Mutations in a minibinder against ribosome-binding factor A

The target is ribosome-binding factor A from Pseudomonadota.

Target sequence: MLRHALAEMLARSEIHDDVLSSSVITVAEVRMTPDLKLATAYIMPLGGGDAAPVIAALEKHKKYIRSTLAKAVNLKYAPDVRFRADEGFDEAMKIERLLNSPQVRRDVEKDDE

Starting binder sequence: SERRRRIRRIVRELRRLLRRFKRLQAELRAYAAARDAGGVIVVVDRIQETIRELIALKRELLELLAQQ

All structures here, and every change in binding, come from a computer model that predicts complexes and rates their interfaces; nothing was measured in a laboratory.

1. The mutant Q48N/L62H is predicted to bind about as tightly as the starting design, which stays the best design so far. Both positions are in the binder's helix 2. Q48 rests against the target's A28, and N48 makes a side-chain H-bond to the backbone of that residue. L62 lies on the target's L98, which H62 only grazes. The new H-bond may offset the poorer match between a polar histidine and a greasy leucine, but the two mutations cannot be separated.

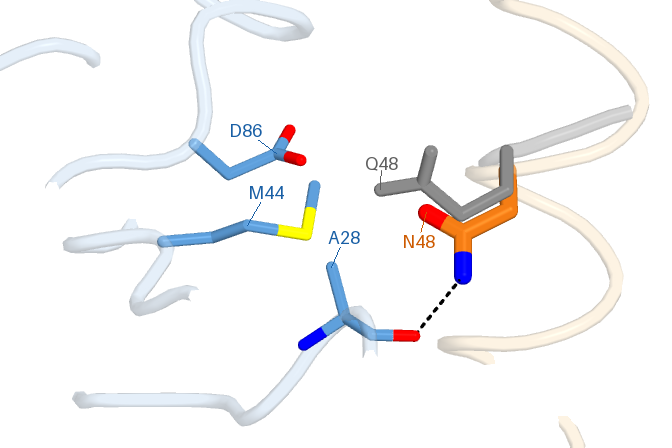
Close-up of Q48N, with the old side chain in gray, the new one in orange and the target's residues, including A28, M44 and D86, in blue. The close-ups each come from a single predicted structure, whose polar contacts are dashed; the text follows the consensus of the predictions, so the two can differ.

2. Mutations R35T/L54W, made on the starting design, are predicted to destabilize the complex strongly, and they are dropped. R35, in the loop between the helices, has only a marginal contact with the target's S13, and T35 has none that lasts. In helix 2, L54 sits on the target's I95; W54 covers both A92 and I95. Elsewhere the binder's I41 loses the target's A7, I47 loses F89 and I55 loses E91, while R4 gains D111. Tryptophan's bulk may disturb its neighbors more than its own added contact repays.

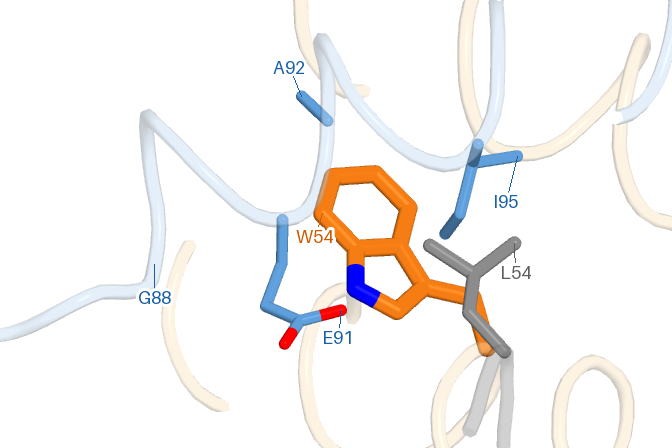
Close-up of L54W, with the target's G88, E91, A92 and I95.

3. F21L/Q25R, two mutations in helix 1, is predicted to bind more tightly than the starting design and becomes the best design so far. F21 touches the target's F89 and A92, and L21 keeps only F89. Q25 lies against F89, and so does R25. Around them, the binder's V40 picks up the target's T26 while V44 lets it go, and K22 loses its salt bridge with E96. These contacts do not explain the gain.

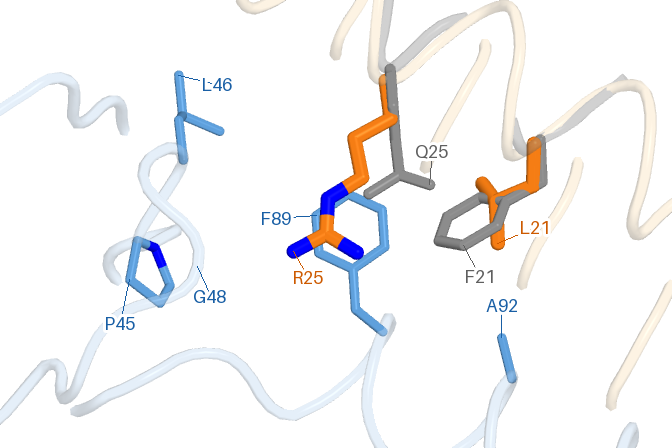
Close-up of F21L and Q25R, with the target's P45, L46, G48, F89 and A92.

4. For R25A/K58Q, predicted binding is essentially unchanged, and the best design so far stays in place. A25 still meets the target's F89, as R25 did. In helix 2, K58 forms a salt bridge with the target's E91 and lies on I95; the uncharged Q58 keeps only I95. The binder's R29 also gives up a side-chain H-bond to the backbone of the target's L46. A regained salt bridge between the binder's K22 and the target's E96 may make up for these losses.

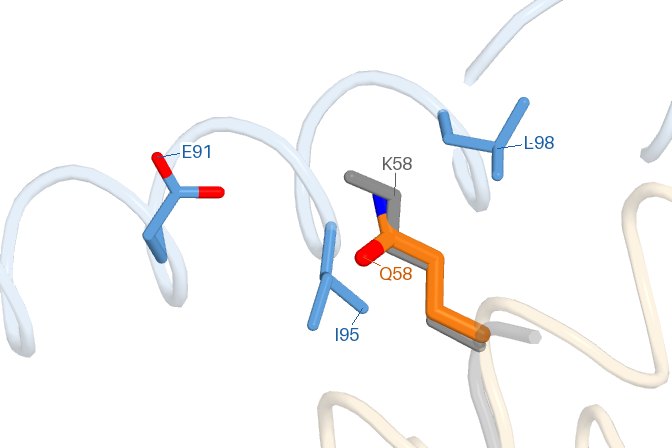
Close-up of K58Q, with the target's E91, I95 and L98.

5. The mutant L18M/R25L is predicted to bind more weakly than the best design so far and is not kept. In helix 1, L18 covers the target's A92 and E96, whereas M18 shifts to I95. L25 holds on to F89. K22 regains its salt bridge with the target's E96, V44 reaches T26 and I47 reaches M44. Against that, the binder's R15 loses both its packing on the target's L99 and its H-bond to that residue's backbone, and L21 leaves F89. Those losses may outweigh the gains, though neither mutation can be blamed alone.

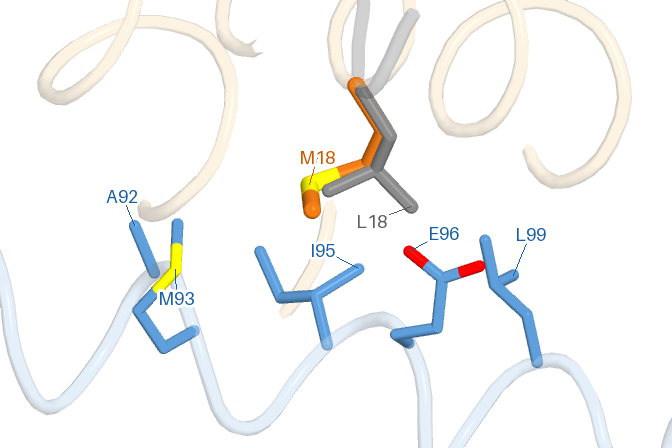
Close-up of L18M, with the target's A92, M93, I95, E96 and L99.

6. R25L/A37K is predicted to bind far more weakly, so the best design so far is unchanged. L25 touches the target's L46 as well as F89. At the start of helix 2, A37 rests on the target's E8, and K37 adds a salt bridge to it. K22 also regains its salt bridge with the target's E96, Q48 gains an H-bond to the backbone of A28, and I51 gains F89. The binder's L18, V40 and V44 lose A92, T26 and A28 respectively. The contacts do not account for so large a drop; an apparently favorable salt bridge is no guarantee of a better prediction.

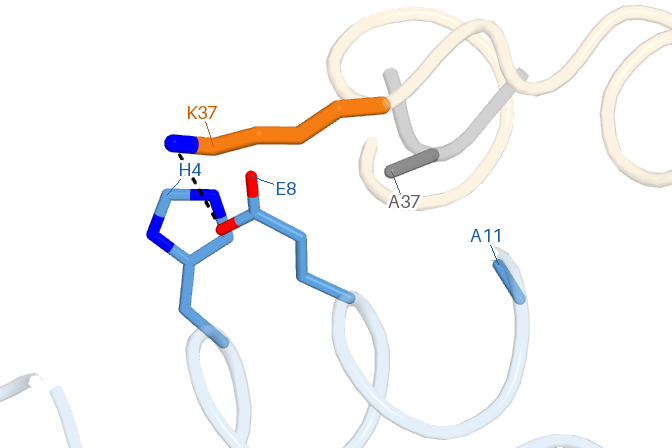
Close-up of A37K, with the target's H4, E8 and A11.

7. Mutations L28F/V44I are predicted to destabilize the complex, and the best design so far is retained. L28, in helix 1, covers the target's T26 and L46; F28 adds V24. In helix 2, V44 lies on the target's A28, and I44 on T26 instead. V40 trades T26 for A11, while I47 and Q48 both gain M44. R15 loses its H-bond to the backbone of the target's L99. With more contacts but a poorer prediction, the larger side chains may be crowding this region.

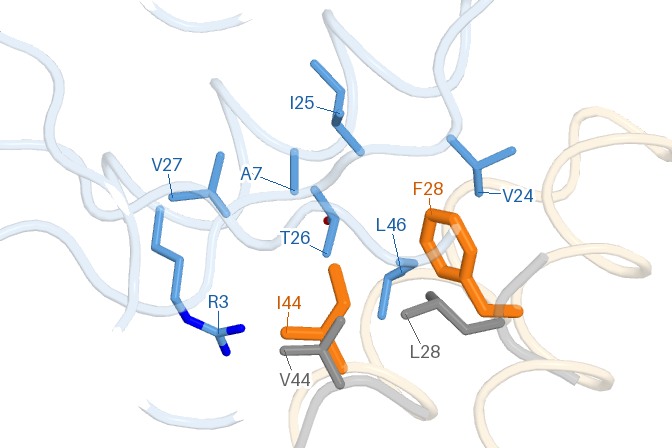
Close-up of L28F and V44I, with the target's R3, A7, V24, I25, T26, V27 and L46.

8. R8L/R25W/A32I/A37K is predicted to bind more weakly than the best design so far and is set aside. In helix 1, R8 packs against the target's V108, H-bonds to its backbone and forms a salt bridge with D112; L8 keeps only the packing. W25 adds M44 to F89, and I32 covers V24 and L46, which A32 merely brushes. K37 leaves the target's E8 for a faint contact with R12. R4 gains an H-bond to the backbone of D107, but R15 loses L99 and L21 loses F89. Removing the positive charge beside D112 is a likely cost, though one of several changes.

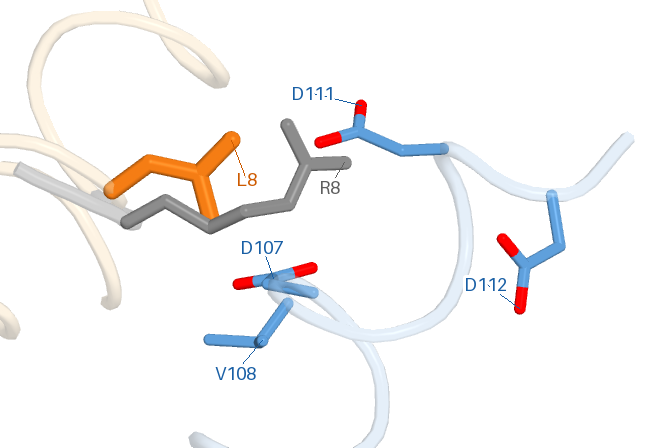
Close-up of R8L, with the target's D107, V108, D111 and D112.

9. The mutant R4K/L18R is predicted to bind far more weakly, and it is not carried forward. R4 has slight contacts with the target's D107 and D111; K4 has only the first. L18 lies on the target's A92 and E96. R18 gives up A92, touches I95 and E96, and forms a salt bridge with E96. The binder's A32 gains V24 and L54 gains A92, while R15 loses L99 and V40 loses T26. A charged side chain probably suits the greasy surface around A92 and I95 poorly, even with an acidic partner nearby.

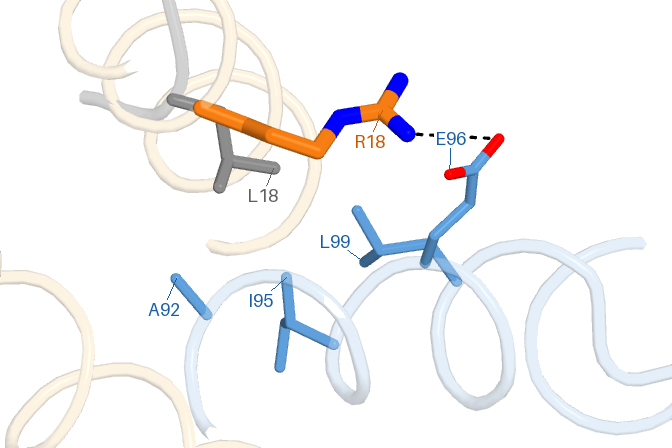
Close-up of L18R, with the target's A92, I95, E96 and L99.

10. Mutations R3I/R8K/L28Y/V44I are predicted to destabilize the complex relative to the best design so far, which remains as it was. R3 forms a salt bridge with the target's D107, and I3 has no lasting contact. K8 keeps V108 and H-bonds to the backbone of K110, but loses the salt bridge R8 has with D112. Y28 retains L46 without T26, and I44 swaps A28 for T26. The binder's Q68 gains an H-bond to D107, while I7, R29 and V40 lose contacts with D107, L46 and T26. Two salt bridges to acidic target residues are gone, which may explain much of the loss.

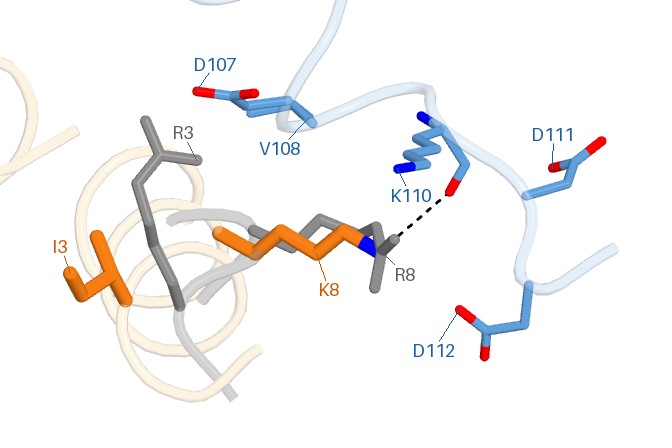
Close-up of R3I and R8K, with the target's D107, V108, K110, D111 and D112.

11. A37V/I41L, both in helix 2, is predicted to bind more tightly and becomes the best design so far. A37 rests on the target's E8, and V37 reaches A7 too. I41 touches H4, whereas L41 covers R3, H4 and A7. V44 gains M44, and Q48 gains an H-bond to D86. In exchange, the binder's R8 loses V108, R15 its H-bond to the backbone of L99, and L28 its contact with T26. The added nonpolar contact with A7 may help, though the two mutations share the credit.

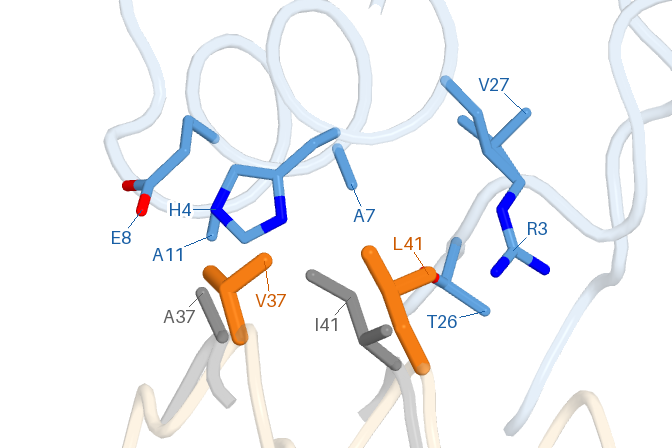
Close-up of A37V and I41L, with the target's R3, H4, A7, E8, A11, T26 and V27.

12. The mutant L41M/I47L is predicted to bind more weakly than the best design so far and is dropped. M41 keeps the target's R3 and H4, and its backbone H-bonds to R3, but it loses A7. L47 stays on F89, just as I47 does. R8 regains V108, and V44 loses M44. Losing nonpolar contact at A7 is a plausible cause.

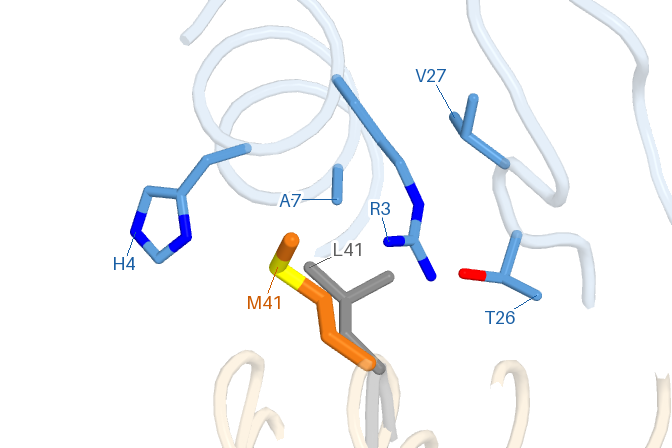
Close-up of L41M, with the target's R3, H4, A7, T26 and V27.

13. L41F/K58F/L61F/L62E, all in helix 2, is predicted to destabilize the complex; the best design so far stands. F41 keeps the target's H4 and A7 but not R3. F58 adds L98 to I95 and loses K58's salt bridge with E91. F61 moves from L98 to L99 and V104, and E62 abandons L98 without finding another partner. L54 gains A92, while L14, V37 and V44 lose I95, A7 and M44. The negative charge of E62 is a poor match for greasy L98, but the share of each mutation is unknown.

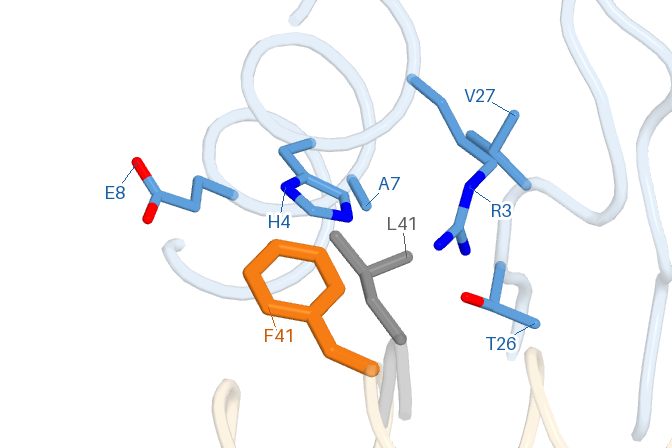
Close-up of L41F, with the target's R3, H4, A7, E8, T26 and V27.

14. Mutations D45Y/L65A are predicted to destabilize the complex, and they are not kept. D45 forms a salt bridge with the target's R3, and L65, near the end of helix 2, covers Q103 and V104. Neither Y45 nor A65 has a lasting target contact. L28 gains T26, but V37 and L41 both lose A7. Tyrosine lacks the charge, and alanine the size, to replace what was there.

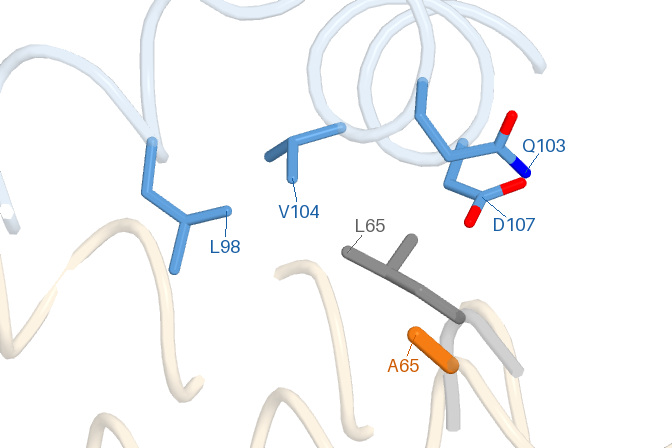
Close-up of L65A, with the target's L98, Q103, V104 and D107.

15. L54I/K58F is predicted to bind more weakly than the best design so far, which is retained. I54 stays on the target's I95. F58 touches I95 and L98 but loses the salt bridge with E91. R4 gains D112 and K22 regains its salt bridge with E96, yet L14 loses I95, and L61 and L62 both lose L98. The large phenylalanine may be displacing leucines from L98.

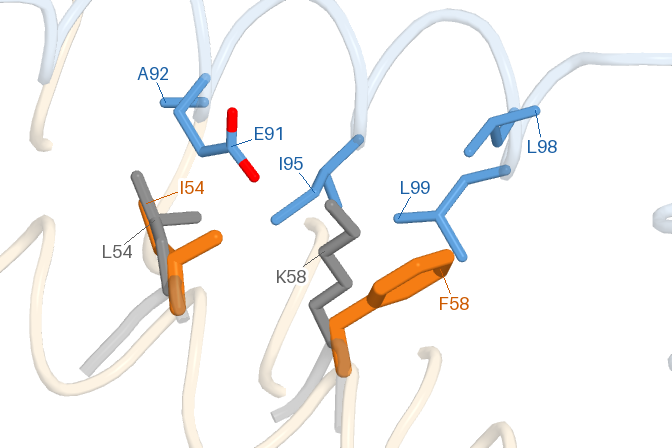
Close-up of L54I and K58F, with the target's E91, A92, I95, L98 and L99.

16. The mutant R4Q/L18W is predicted to bind far more weakly, and the best design so far is kept. R4 touches the target's K110 and D111, and Q4 only D111. W18 adds M93 to the A92 and E96 covered by L18. V37 gains H4, L41's backbone H-bonds to R3, and I51 gains F89; L21 and I47 lose F89, and V44 loses M44. Tryptophan's size may disturb the surrounding packing, though R4Q could also contribute.

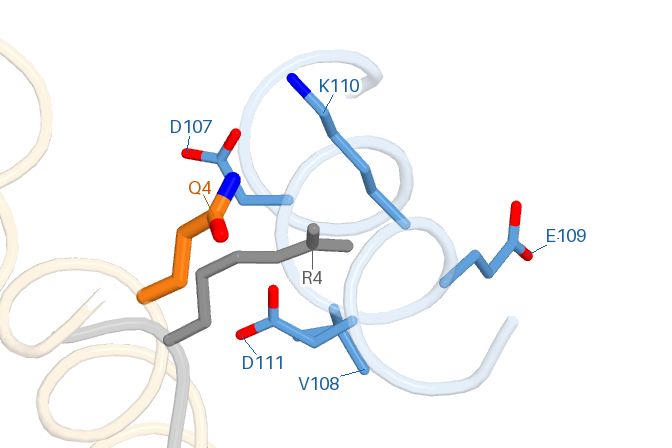
Close-up of R4Q, with the target's D107, V108, E109, K110 and D111.

17. L28F/L54R is predicted to destabilize the complex strongly and is dropped. F28 spreads from the target's L46 to V24 and T26 as well. R54 leaves I95 for A92. R8, V44 and I47 gain V108, T26 and L46, while L18 loses A92, V40 loses T26 and R29 loses its H-bond to the backbone of L46. A charged arginine is probably a poor substitute for leucine beside nonpolar I95.

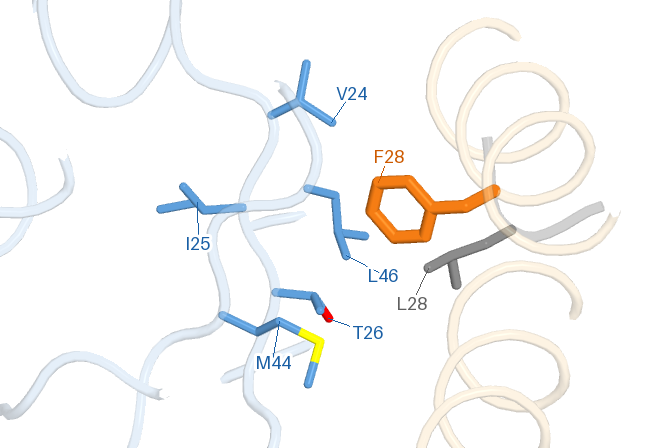
Close-up of L28F, with the target's V24, I25, T26, M44 and L46.

18. L28A/V40E/I51F/K58R is predicted to bind more tightly than the best design so far and takes its place. A28 still touches the target's L46. E40 keeps V40's contact with T26 and adds an H-bond to it. F51 covers F89 as well as the G88 that I51 touches. R58 stays on I95 without the salt bridge to E91. Nearby, R25 gains L46 and H-bonds to the backbones of P45 and L46, while V44 loses A28 and Q48 its H-bond to D86. Aromatic F51 against aromatic F89 may help, but no single mutation can claim the gain.

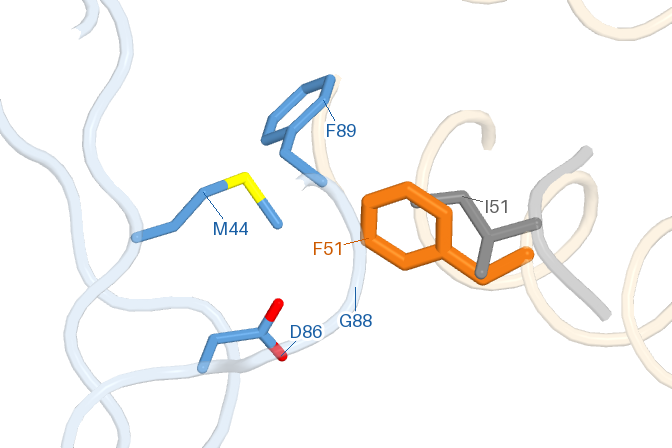
Close-up of I51F, with the target's M44, D86, G88 and F89.

19. The mutant L14F/V44A is predicted to bind far more weakly than the best design so far and is not kept. L14 sits on the target's I95 and L99; F14 adds M93 and E96. V44 lies on T26 and M44, which A44 only skims. Q48 regains its H-bond to D86, but V11 loses V108, and L18 loses both A92 and E96. The larger F14 may be pushing L18 away, while A44 may be too small to fill valine's place.

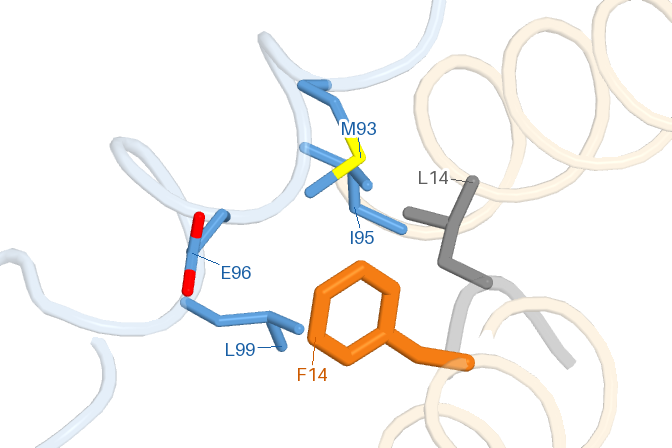
Close-up of L14F, with the target's M93, I95, E96 and L99.

The best design overall is the mutant from paragraph 18. It is predicted to bind far more tightly than the starting design, with a confidently modelled interface.

Final binder sequence: SERRRRIRRIVRELRRLLRRLKRLRAEARAYAAARDVGGELVVVDRIQETFRELIALRRELLELLAQQ

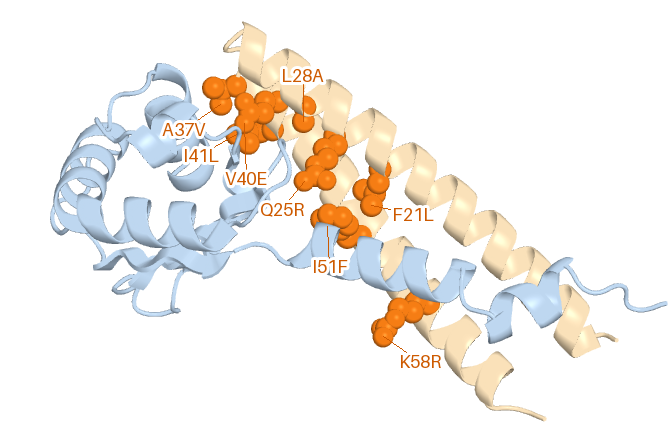
The whole final complex, with the target in pale blue, the binder in pale orange and the side chains that differ from the start as orange spheres.

What this target wants, as far as the predictions go, is a greasy core with charges at its edges. Along the target's A92, I95 and L99, they favor leucine at binder positions 14, 18 and 54: every larger, charged or otherwise altered side chain tried there belongs to a mutant predicted to bind more weakly, always alongside another mutation. Leucines 61, 62 and 65 continue this strip over L98, Q103 and V104, although H62 appears in a mutant whose predicted binding is unchanged.

At the acidic end, arginines at 3 and 8 suit D107 and D112, and D45 suits the target's R3. Near A7, V37 and L41 are favored over K37, M41 and F41. Valine at 44 is favored over isoleucine or alanine, and A28 appears in a mutant predicted to bind more tightly, whereas bulky aromatics at 28 appear only in those predicted to bind more weakly. E40 can H-bond to T26, F51 meets F89, and R25 can reach the backbones of P45 and L46, though A25 is tolerated in one pair. Position 58 seems not to depend on its salt bridge with E91, but phenylalanine there accompanies a poorer prediction both times.

The main things to avoid are charge on the greasy strip, loss of charge beside the acidic residues, and bulk added simply to gain contacts. Since every mutant combines mutations, these remain guides rather than proven effects of single residues.